# Replacements in an antibody Fv modelled against a YaaL family protein

The target was a YaaL family protein from Bittarella massiliensis, possibly a single domain of it. In the starting model, an antibody Fv covered a largely helical site, with the heavy chain against the N-terminal region and a central helix, and the light chain mainly against a later helix. All structures and binding outcomes reported here were computed, and none was measured.

Target sequence: MEAIIKARASARDWLRRAKGEEQPSDLEQILGDIARTNDELAAAVNRFNFSCDDLLIDAAAFEMQALESRLAFLYRKAKEKGLHIGAQG

Starting design: VH: QVQLVQSGAEVKKPGASVKVSCKASGYTFTDYYISWVRQAPGQGLEWMGWINPESGVTSYNQKLQGRVTMTTDTSTSTAYMELRSLRSDDTAVYYCARLSKYNIIAFDYWGQGTLVTVSS VL: DIVMTQSPDSLAVSLGERATINCKSSQSLLLKDAGEELLTWYQQKPGQPPKLLIYWADTLDSGVPDRFSGSGSGTDFTLTISSLQAEDVAVYYCQSGLFGLFTFGQGTKLEIK

Modelled complex:
């Protein structure tokens, strides 16, 4: 069974799946970065949705785009290290 | 066994607030976000927001106009959703649902739902 | 805001026949560089919470029968049930996950013809 990022994935699940593929610290770092990026994205979305200043709303919109691109990059790196997402079987 | 068990039905008057609880079991509570989704009778699903129980970071649906607050108590593995300034069109079944913080795309387990009725 | 539009609003399909439900988003759901689509499908039976069927547009959740499949990219997505069973009578919802924000389609009611 491949190390796949699924809807039910947790840190413990990916550690079990990745144990034979890569040094745990490398994969652990990528998955940690994904989780942190998701939190940062939530914060940027919050600023976009609830800021009262047009310049702050504009800044939040750019940050949301940048963070989504960072997620895409991190998922691509996870695939390169043997973590599969979706139908990449 | 992953379970999300919600508090019981509520009847409220317009202008009041409601606080629905969602007790999680069968997994590490801080490894997943908790999301809230509501469904008015005979209608579709409306996402309300989610909370990261580890960090307290939240994301809210803008349509709720800042009337919603989501919190967690990690010592009891319980999430809370408070909706203020209730209107009759807030009558709905309110669901909590689990969301992976590593793969924010899908709600894999849902609570049983809590009917909140707002009537004058 | 992303608008998710399902078609049809309802359909009736004979047992054993193919059912096709379409979902269109107002914006591309492609997560660039990852090659994955931020689109999820749910099934909801009367009196029950929704149940996850498909995520990343085409990945079946664990325990979902393989008569269910998802396809599409960008803005146009399809849920297909290859051979309709009686237990598949439900309302089906698509959902976008762009920017960690979630928007549901209006739902498609599937009935036995």
């Amino acid at each position: 069974m491949e190390a796949i990022i699924k809807a039910r994935a947790s840190a413990r699940d990916w550690l079990r799946r990745a144990k034979g593929e890569e040094q745990p610290s490398d994969l652990e770092q990528i998955l940690g970065d994904i989780a942190r990026t998701n939190d940062e994205l939530a914060a940027a979305v919050n600023r976009f949705n609830f800021s009262c200043d047009d310049l702050l709303i504009d800044a939040a919109a750019f940050e949301m785009q940048a963070l989504e691109s960072r997620l895409a990059f991190l998922y691509r790196k996870a695939k390169e290290k043997g973590l599969h997402i979706g139908a990449q079987g | 066994q992953v379970q999300l068990v919600q508090s019981g039905a509520e009847v409220k008057k317009p202008g009041a607030s409601v606080k629905v609880s969602c007790k999680a079991s069968g997994y590490t509570f801080t490894d997943y976000y908790i999301s809230w989704v509501r469904q008015a009778p005979g209608q579709g699903l409306e996402w309300m927001g989610w909370i990261n129980p580890e960090s307290g970071v939240t994301s809210y649906n803008q349509k709720l106009q800042g009337r919603v607050t989501m919190t967690t108590d990690t010592s009891t593995s319980t999430a809370y959703m408070e909706l203020r300034s209730l209107r009759s069109d807030d009558t709905a079944v309110y669901y909590c649902a689990r969301l992976s913080k590593y793969n924010i795309i899908a709600f894999d387990y849902w609570g049983q739902g809590t009917l909140v009725t707002v009537s004058s | 805001d992303i608008v998710m539009t399902q078609s049809p609003d309802s359909l009736a399909v004979s047992l054993g026949e193919r059912a096709t439900i379409n979902c269109k988003s107002s914006q591309s759901l492609l997560l660039k560089d990852a090659g994955e689509e931020l689109l999820t499908w749910y099934q909801q039976k009367p009196g029950q919470p929704p149940k996850l069927l498909i995520y990343w547009a085409d990945t079946l959740d664990s325990g979902v029968p393989d008569r269910f499949s998802g396809s599409g990219s960008g803005t146009d997505f399809t849920l297909t049930i290859s051979s309709l069973q009686a237990e598949d009578v439900a309302v089906y919802y698509c959902q976008s996950g762009l920017f960690g924000l979630f928007t549901f389609g209006q739902g498609t009611k599937l009935e036995i013809k």

The prefixes H: and L: mark heavy- and light-chain residues, and unprefixed residues belong to the target. Numbering is sequential along each chain. Each variant was built on and compared with the working design, the best obtained up to that point.

## H:I105F, L:L31G and L:L98Y

H:Ile105 in CDR-H3 had no steady target contact, L:Leu31 in CDR-L1 packed against Glu68, Ala72 and Tyr75, and L:Leu98 in CDR-L3 grazed Glu68. Predicted affinity was lower with the three replacements, which were discarded. The variant could not be placed reliably on the target. Removing the L:Leu31 side chain may have contributed, but its effect was not isolated here.

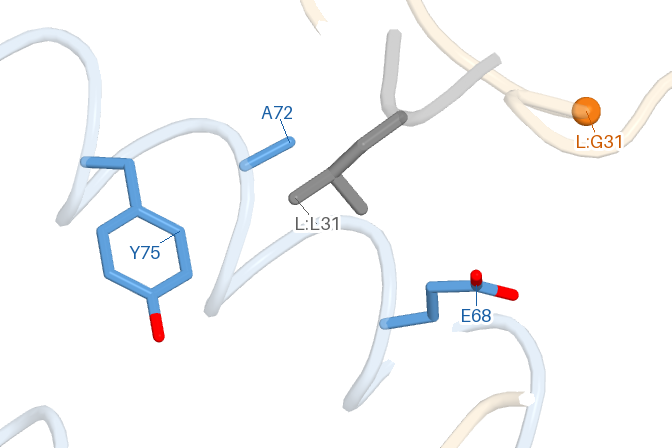
L:L31G near Glu68, Ala72 and Tyr75, with the variant laid onto the earlier pose (old side chain gray, new orange, target residues blue). In every panel, a dashed line is a polar contact in that particular model; the description keeps to bonds found in a majority of the models.

## L:D33V

L:Asp33 in CDR-L1 lightly touched Ala72 and Arg76. Valine was predicted to destabilize the complex and was not kept. No dependable binding geometry emerged, so it remained conjecture that a carboxylate better suited the neighborhood of Arg76.

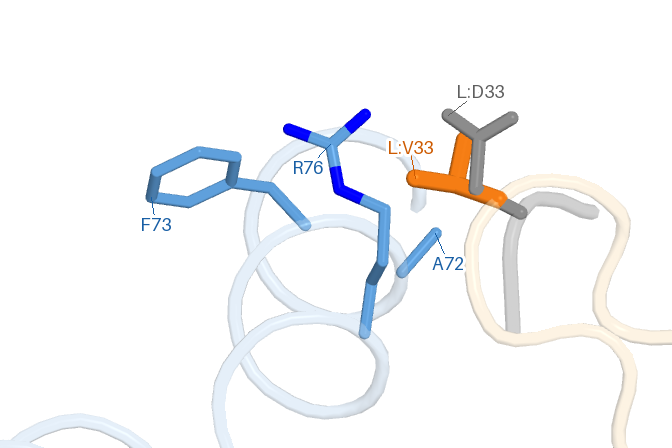
L:D33V with Ala72, Phe73 and Arg76.

## H:D31Y, L:Y55W and L:L101V

H:Asp31 in CDR-H1 made no lasting contact, framework residue L:Tyr55 rested on Lys6 and Ala7, and L:Leu101 in CDR-L3 packed against Val45. The combination was expected to reduce affinity and was set aside. Its pose was too uncertain to show whether either larger aromatic or the shorter valine was responsible.

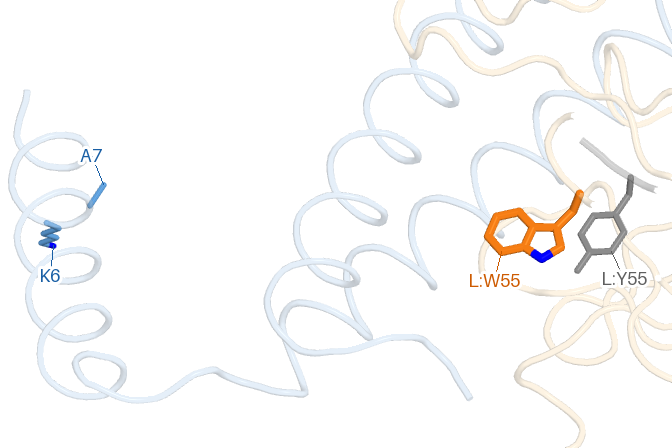
L:Y55W with Lys6 and Ala7.

## L:L98R

L:Leu98 made only marginal contact with Glu68. With arginine, predicted affinity was higher, and this variant became the working design. L:Arg98 packed against Glu68 and formed a salt bridge with it, while the backbone of L:Phe99 gained a hydrogen bond to the same residue. A long cationic side chain probably suited this carboxylate better than a hydrocarbon did.

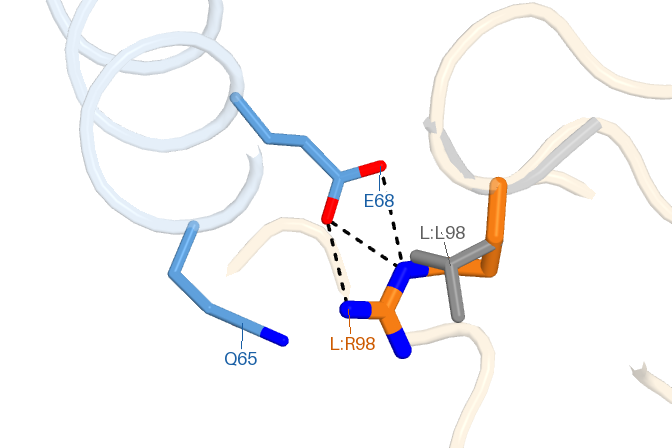
L:L98R with Gln65 and Glu68.

## L:F99Y

L:Phe99 in CDR-L3 lay against Met64, Gln65 and Glu68. Adding a hydroxyl was predicted to destabilize the complex, so phenylalanine stayed. Tyrosine kept the backbone hydrogen bond to Glu68 but lost the packing on Gln65, and H:Thr28 lost its hydrogen bond to Arg12. The hydroxyl found no evident partner and may have hindered the ring's fit.

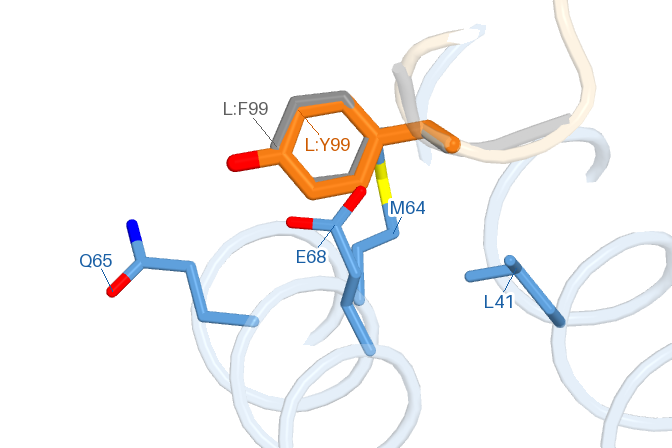
L:F99Y with Leu41, Met64, Gln65 and Glu68.

## H:S100G

H:Ser100 in CDR-H3 hydrogen-bonded to the backbone of Ala9. Glycine left predicted affinity essentially unchanged and was not adopted. The pose shifted, trading N-terminal contacts for C-terminal ones: H:Tyr32 engaged Gln88, and H:Lys101 formed a backbone hydrogen bond with Gly89. These gains may have offset the losses.

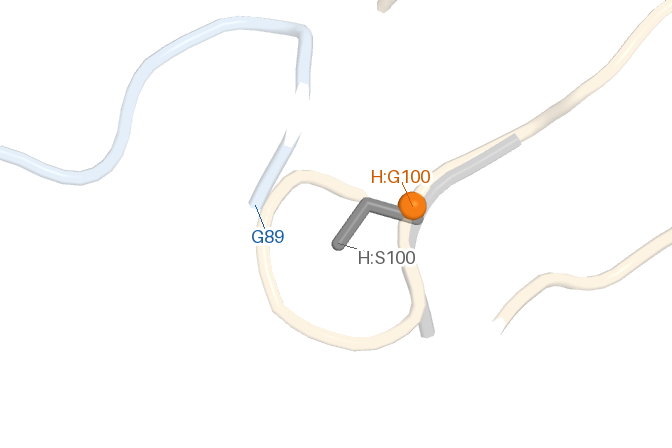
H:S100G with Gly89, the old binder laid onto the new pose.

## H:S55Y, H:Y102L and L:T59W

H:Ser55 in CDR-H2 hydrogen-bonded to Asp39, H:Tyr102 in CDR-H3 packed among Ser10, Ala11, Leu31, Ile34 and Ala35, and L:Thr59 in CDR-L2 had no consistent contact. Together, the replacements were expected to reduce affinity, and none was retained. L:Trp59 reached Gly86, but H:Leu102 fell short of Leu31 and H:Tyr55 only brushed Asp39. H:Glu54 also came close to Asp39, so charge repulsion may have added to the cost.

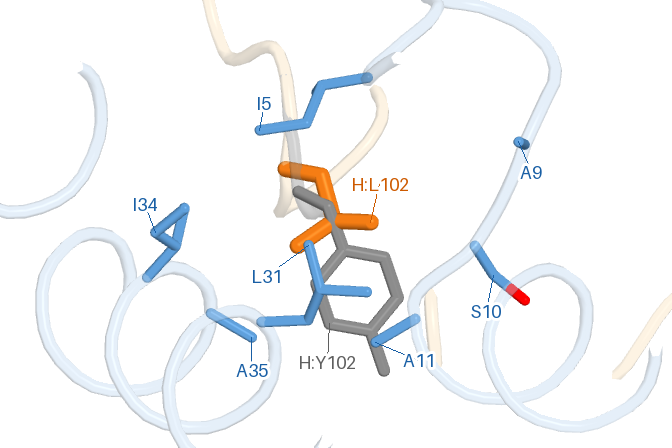
H:Y102L with Ile5, Ala9, Ser10, Ala11, Leu31, Ile34 and Ala35.

## L:L101M

L:Leu101 packed against Val45 on the central helix. Predicted affinity was lower with methionine, and leucine was kept. Methionine touched the same residue, so the contacts did not explain the difference.

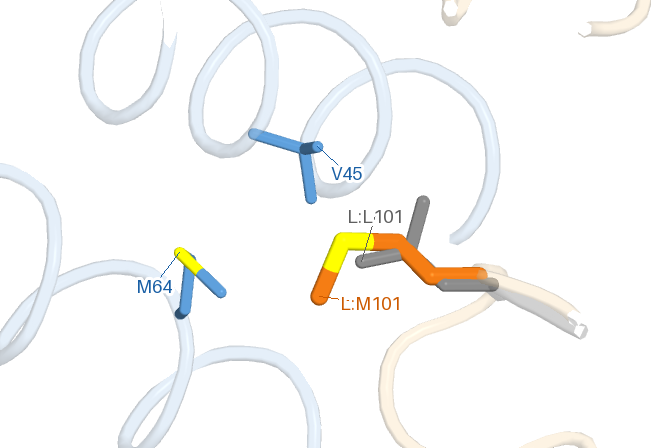
L:L101M with Val45 and Met64.

## L:L31G

L:Leu31, now replaced alone, spanned Glu68, Ala72 and Tyr75. Glycine was predicted to destabilize the complex and was rejected. The position lost steady contact with the target, and nearby L:Ala34 lost both its packing on Ala72 and its backbone hydrogen bond to Lys79. The leucine probably both covered the helix surface and held CDR-L1 in place.

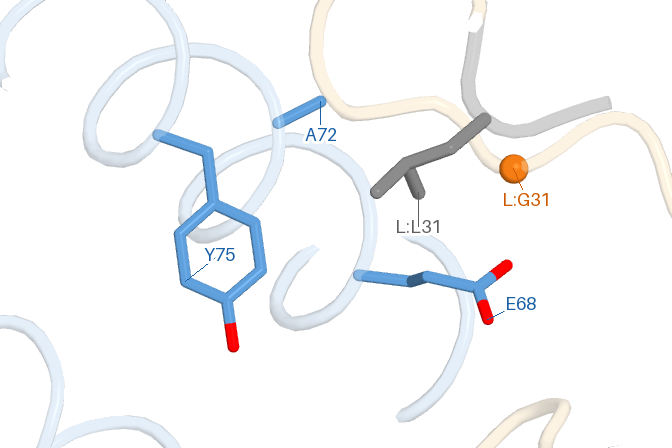
L:L31G with Glu68, Ala72 and Tyr75.

## H:S100N, H:Y102F and H:N103S

In CDR-H3, H:Ser100 bonded to the Ala9 backbone, H:Tyr102 occupied the mostly nonpolar patch around Leu31, and H:Asn103 bonded to the backbones of Ile5 and Lys6. The replacements were expected to enhance affinity, and all three entered the working design. In a shifted pose, H:Phe102 reached Trp14 and made a backbone hydrogen bond to Tyr75, while H:Ser103 packed against Ile85 and H:Asn100 skimmed Trp14 and Ile85. L:Glu36 gained a hydrogen bond to His84. A less polar ring and closer engagement of the C-terminal loop plausibly helped, although no single replacement could be credited.

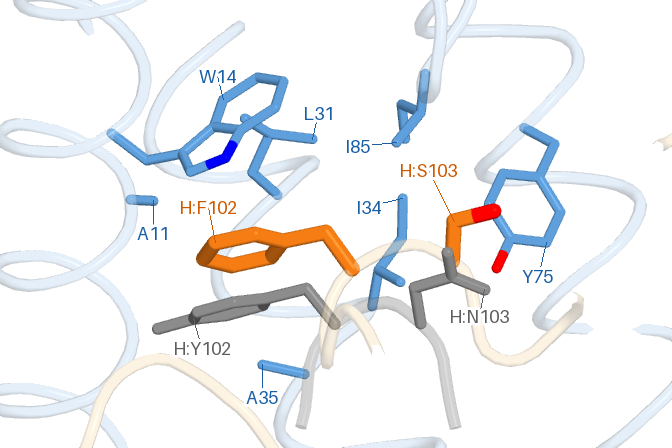
H:Y102F and H:N103S with Ala11, Trp14, Leu31, Ile34, Ala35, Tyr75 and Ile85.

## H:Y32N

H:Tyr32 in CDR-H1 now made only slight contact with Trp14. Predicted affinity was much lower with asparagine, which was not carried forward. H:Asn32 had no steady partner, the pose moved, and hydrogen bonds from H:Asp31 to Ser10 and from H:Lys101 to Asn38 disappeared. The ring may have supported the neighboring loops in this particular design, since its direct contact hardly accounted for so large a loss.

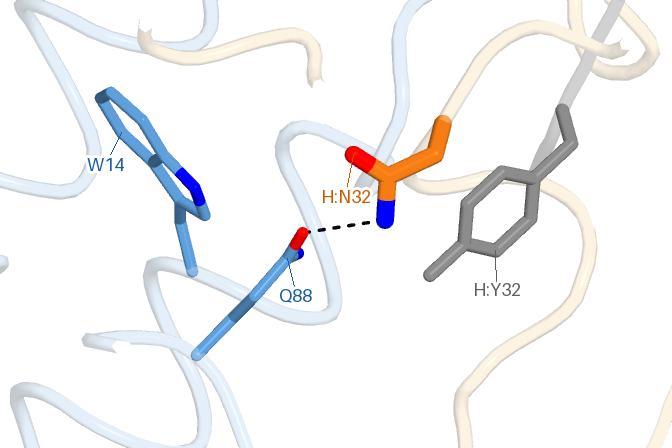
H:Y32N with Trp14 and Gln88.

## L:L38K

L:Leu38 in CDR-L1 lay at the fringe of Glu68. Lysine was predicted to stabilize the complex and joined the working design. It only grazed Tyr75 and formed no salt bridge. Elsewhere, H:Asn100 gained a hydrogen bond to the Gln88 backbone, and H:Phe102 gained packing on Ile34 and a backbone hydrogen bond to Asn38, while CDR-H2 lost contacts with Asp39. The benefit was therefore probably indirect.

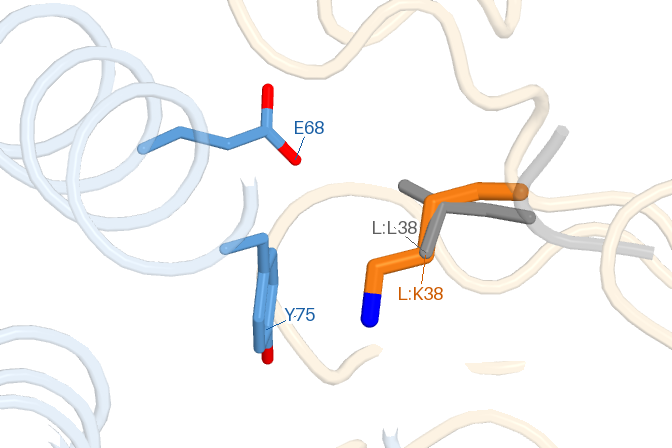
L:L38K with Glu68 and Tyr75.

## L:E36L

L:Glu36 in CDR-L1 formed a salt bridge with Lys79 and a hydrogen bond with His84. Leucine was expected to reduce affinity, so glutamate remained. L:Leu36 packed against Tyr75 instead, and contacts of L:Trp56 with His84 and of H:Phe102 with Ile85 were lost. The new hydrophobic contact apparently could not replace a carboxylate that helped secure the start of the C-terminal loop.

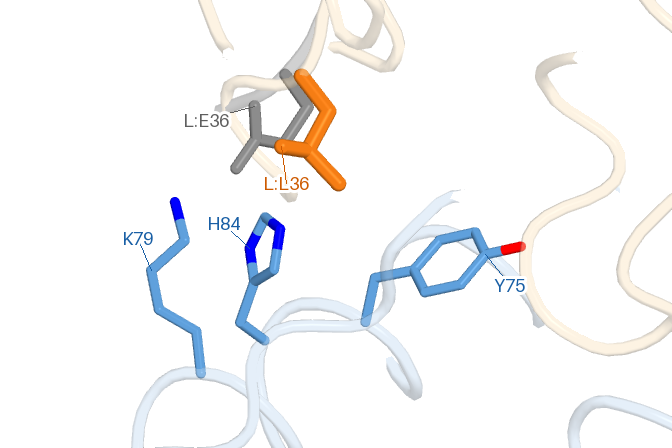
L:E36L with Tyr75, Lys79 and His84.

## H:D108G, L:R98H and L:L101K

H:Asp108 in CDR-H3 rested against Ala87 and Gln88, L:Arg98 paired with Glu68, and L:Leu101 covered Val45. The variant had lower predicted affinity and was dropped. Neither H:Gly108 nor L:His98 held a steady contact, and L:Lys101 only brushed Val45 and Asn49. Any of these losses could have mattered, including that of the salt bridge, which the shorter, mostly neutral histidine was poorly suited to maintain.

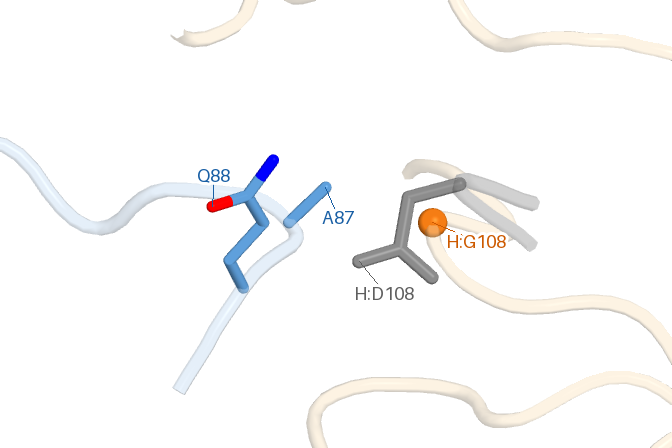
H:D108G with Ala87 and Gln88.

## L:D61E

L:Asp61 in CDR-L2 lightly contacted Gln88. Glutamate had no appreciable effect on predicted affinity, and the working design was unchanged. The longer side chain also grazed Ala87 but formed no bond, consistent with a peripheral position that accepted either acid.

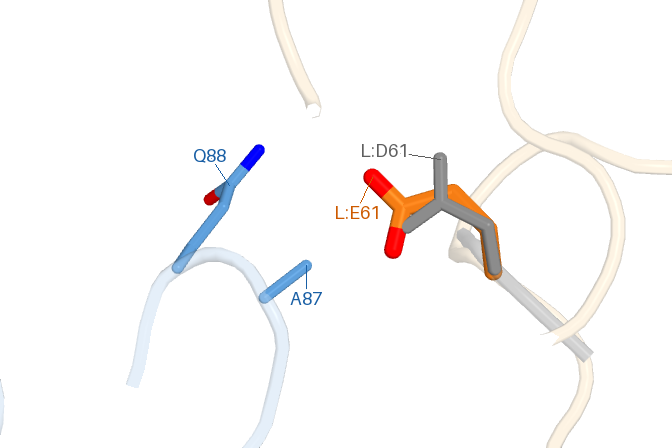
L:D61E with Ala87 and Gln88.

## H:Y32N, L:D61E and L:G97S

By this stage, H:Tyr32 packed against Gln88 and hydrogen-bonded to its backbone. L:Asp61 skimmed Gln88, and L:Gly97 in CDR-L3 had no steady contact. Predicted affinity was about the same, and the variant was not adopted. H:Asn32 packed against Gly89, H:Ile105 reached Ala87 and H:Asp108 bonded to the Gly89 backbone, whereas L:Ser97 found no partner. These loop contacts may have compensated for the missing ring. The contrast with the earlier H:Y32N variant suggested that the cost depended on the surrounding sequence and pose.

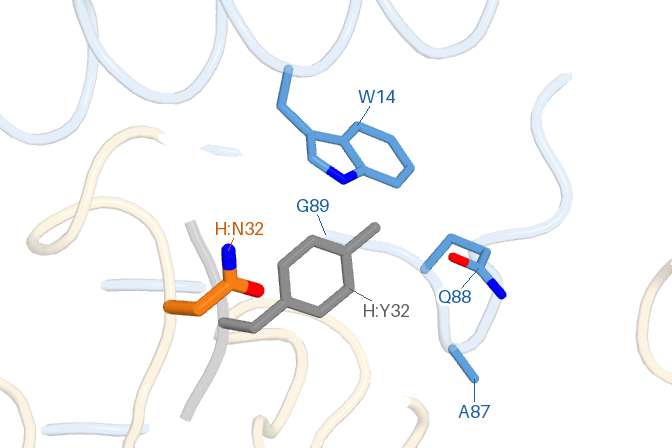
H:Y32N with Trp14, Ala87, Gln88 and Gly89.

## L:Y55F

L:Tyr55 now lay against Gly86 and Ala87. Removing its hydroxyl was predicted to destabilize the complex, and tyrosine was retained. L:Phe55 had no stable target contact. The hydroxyl may have helped seat the ring against the loop, although the working design showed no hydrogen bond from it to the target.

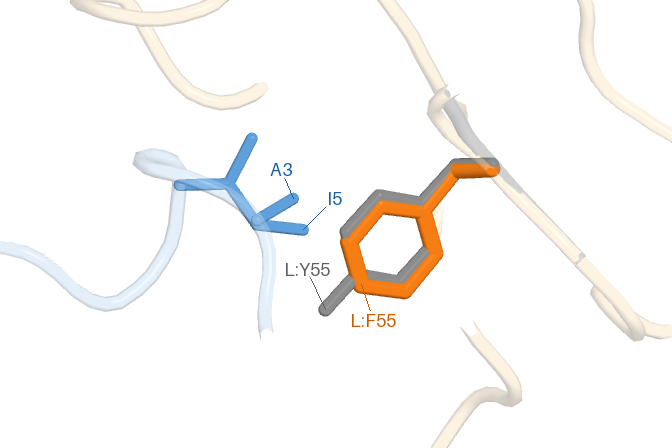
L:Y55F with Ala3 and Ile5, the old binder laid onto the new pose.

## The final design

The best design was the one reached with L:L38K, which also carried L:L98R, H:S100N, H:Y102F and H:N103S. Its predicted affinity was much higher than that of the starting design, and its interface was modelled with moderate confidence.

Final design: VH: QVQLVQSGAEVKKPGASVKVSCKASGYTFTDYYISWVRQAPGQGLEWMGWINPESGVTSYNQKLQGRVTMTTDTSTSTAYMELRSLRSDDTAVYYCARLNKFSIIAFDYWGQGTLVTVSS VL: DIVMTQSPDSLAVSLGERATINCKSSQSLLLKDAGEEKLTWYQQKPGQPPKLLIYWADTLDSGVPDRFSGSGSGTDFTLTISSLQAEDVAVYYCQSGRFGLFTFGQGTKLEIK

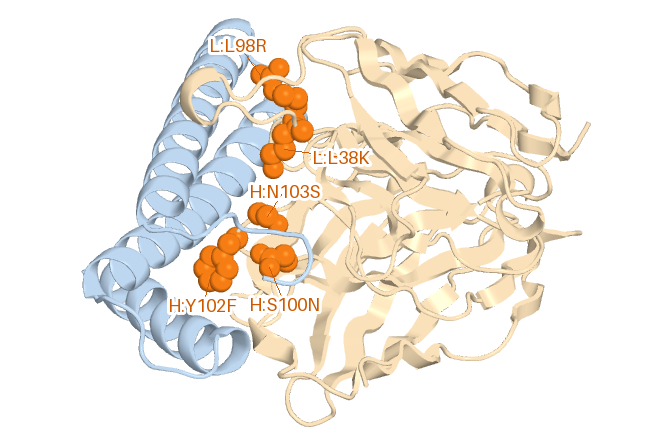
The whole final complex, with the target pale blue, the binder pale orange and side chains that differ from the start shown as orange spheres.

## What the predictions favored against this target

The predictions favored an aromatic H:Phe102 among Ala11, Trp14, Leu31, Ile34, Ala35 and Ile85, flanked by small polar residues, H:Asn100 and H:Ser103, that bonded to the C-terminal loop backbone. These three were introduced only as a set. H:Tyr32, H:Asp108, L:Tyr55 and L:Trp56 also contacted that loop.

On the light chain, the models preferred complementary charges, with L:Arg98 facing Glu68 and L:Glu36 facing Lys79 and His84. They also favored nonpolar packing by L:Leu31 near Tyr75, L:Phe99 on Met64 and L:Leu101 on Val45. Lysine was preferred to leucine at position L:38, probably for indirect reasons.

The predictions argued against removing the L:Leu31 side chain or making L:Asp33 or L:Glu36 hydrophobic. Replacing H:Tyr32 with asparagine was risky and depended on context. Even the conservative replacements L:F99Y, L:Y55F and L:L101M lowered predicted affinity, so chemical similarity alone was a poor guide at these positions.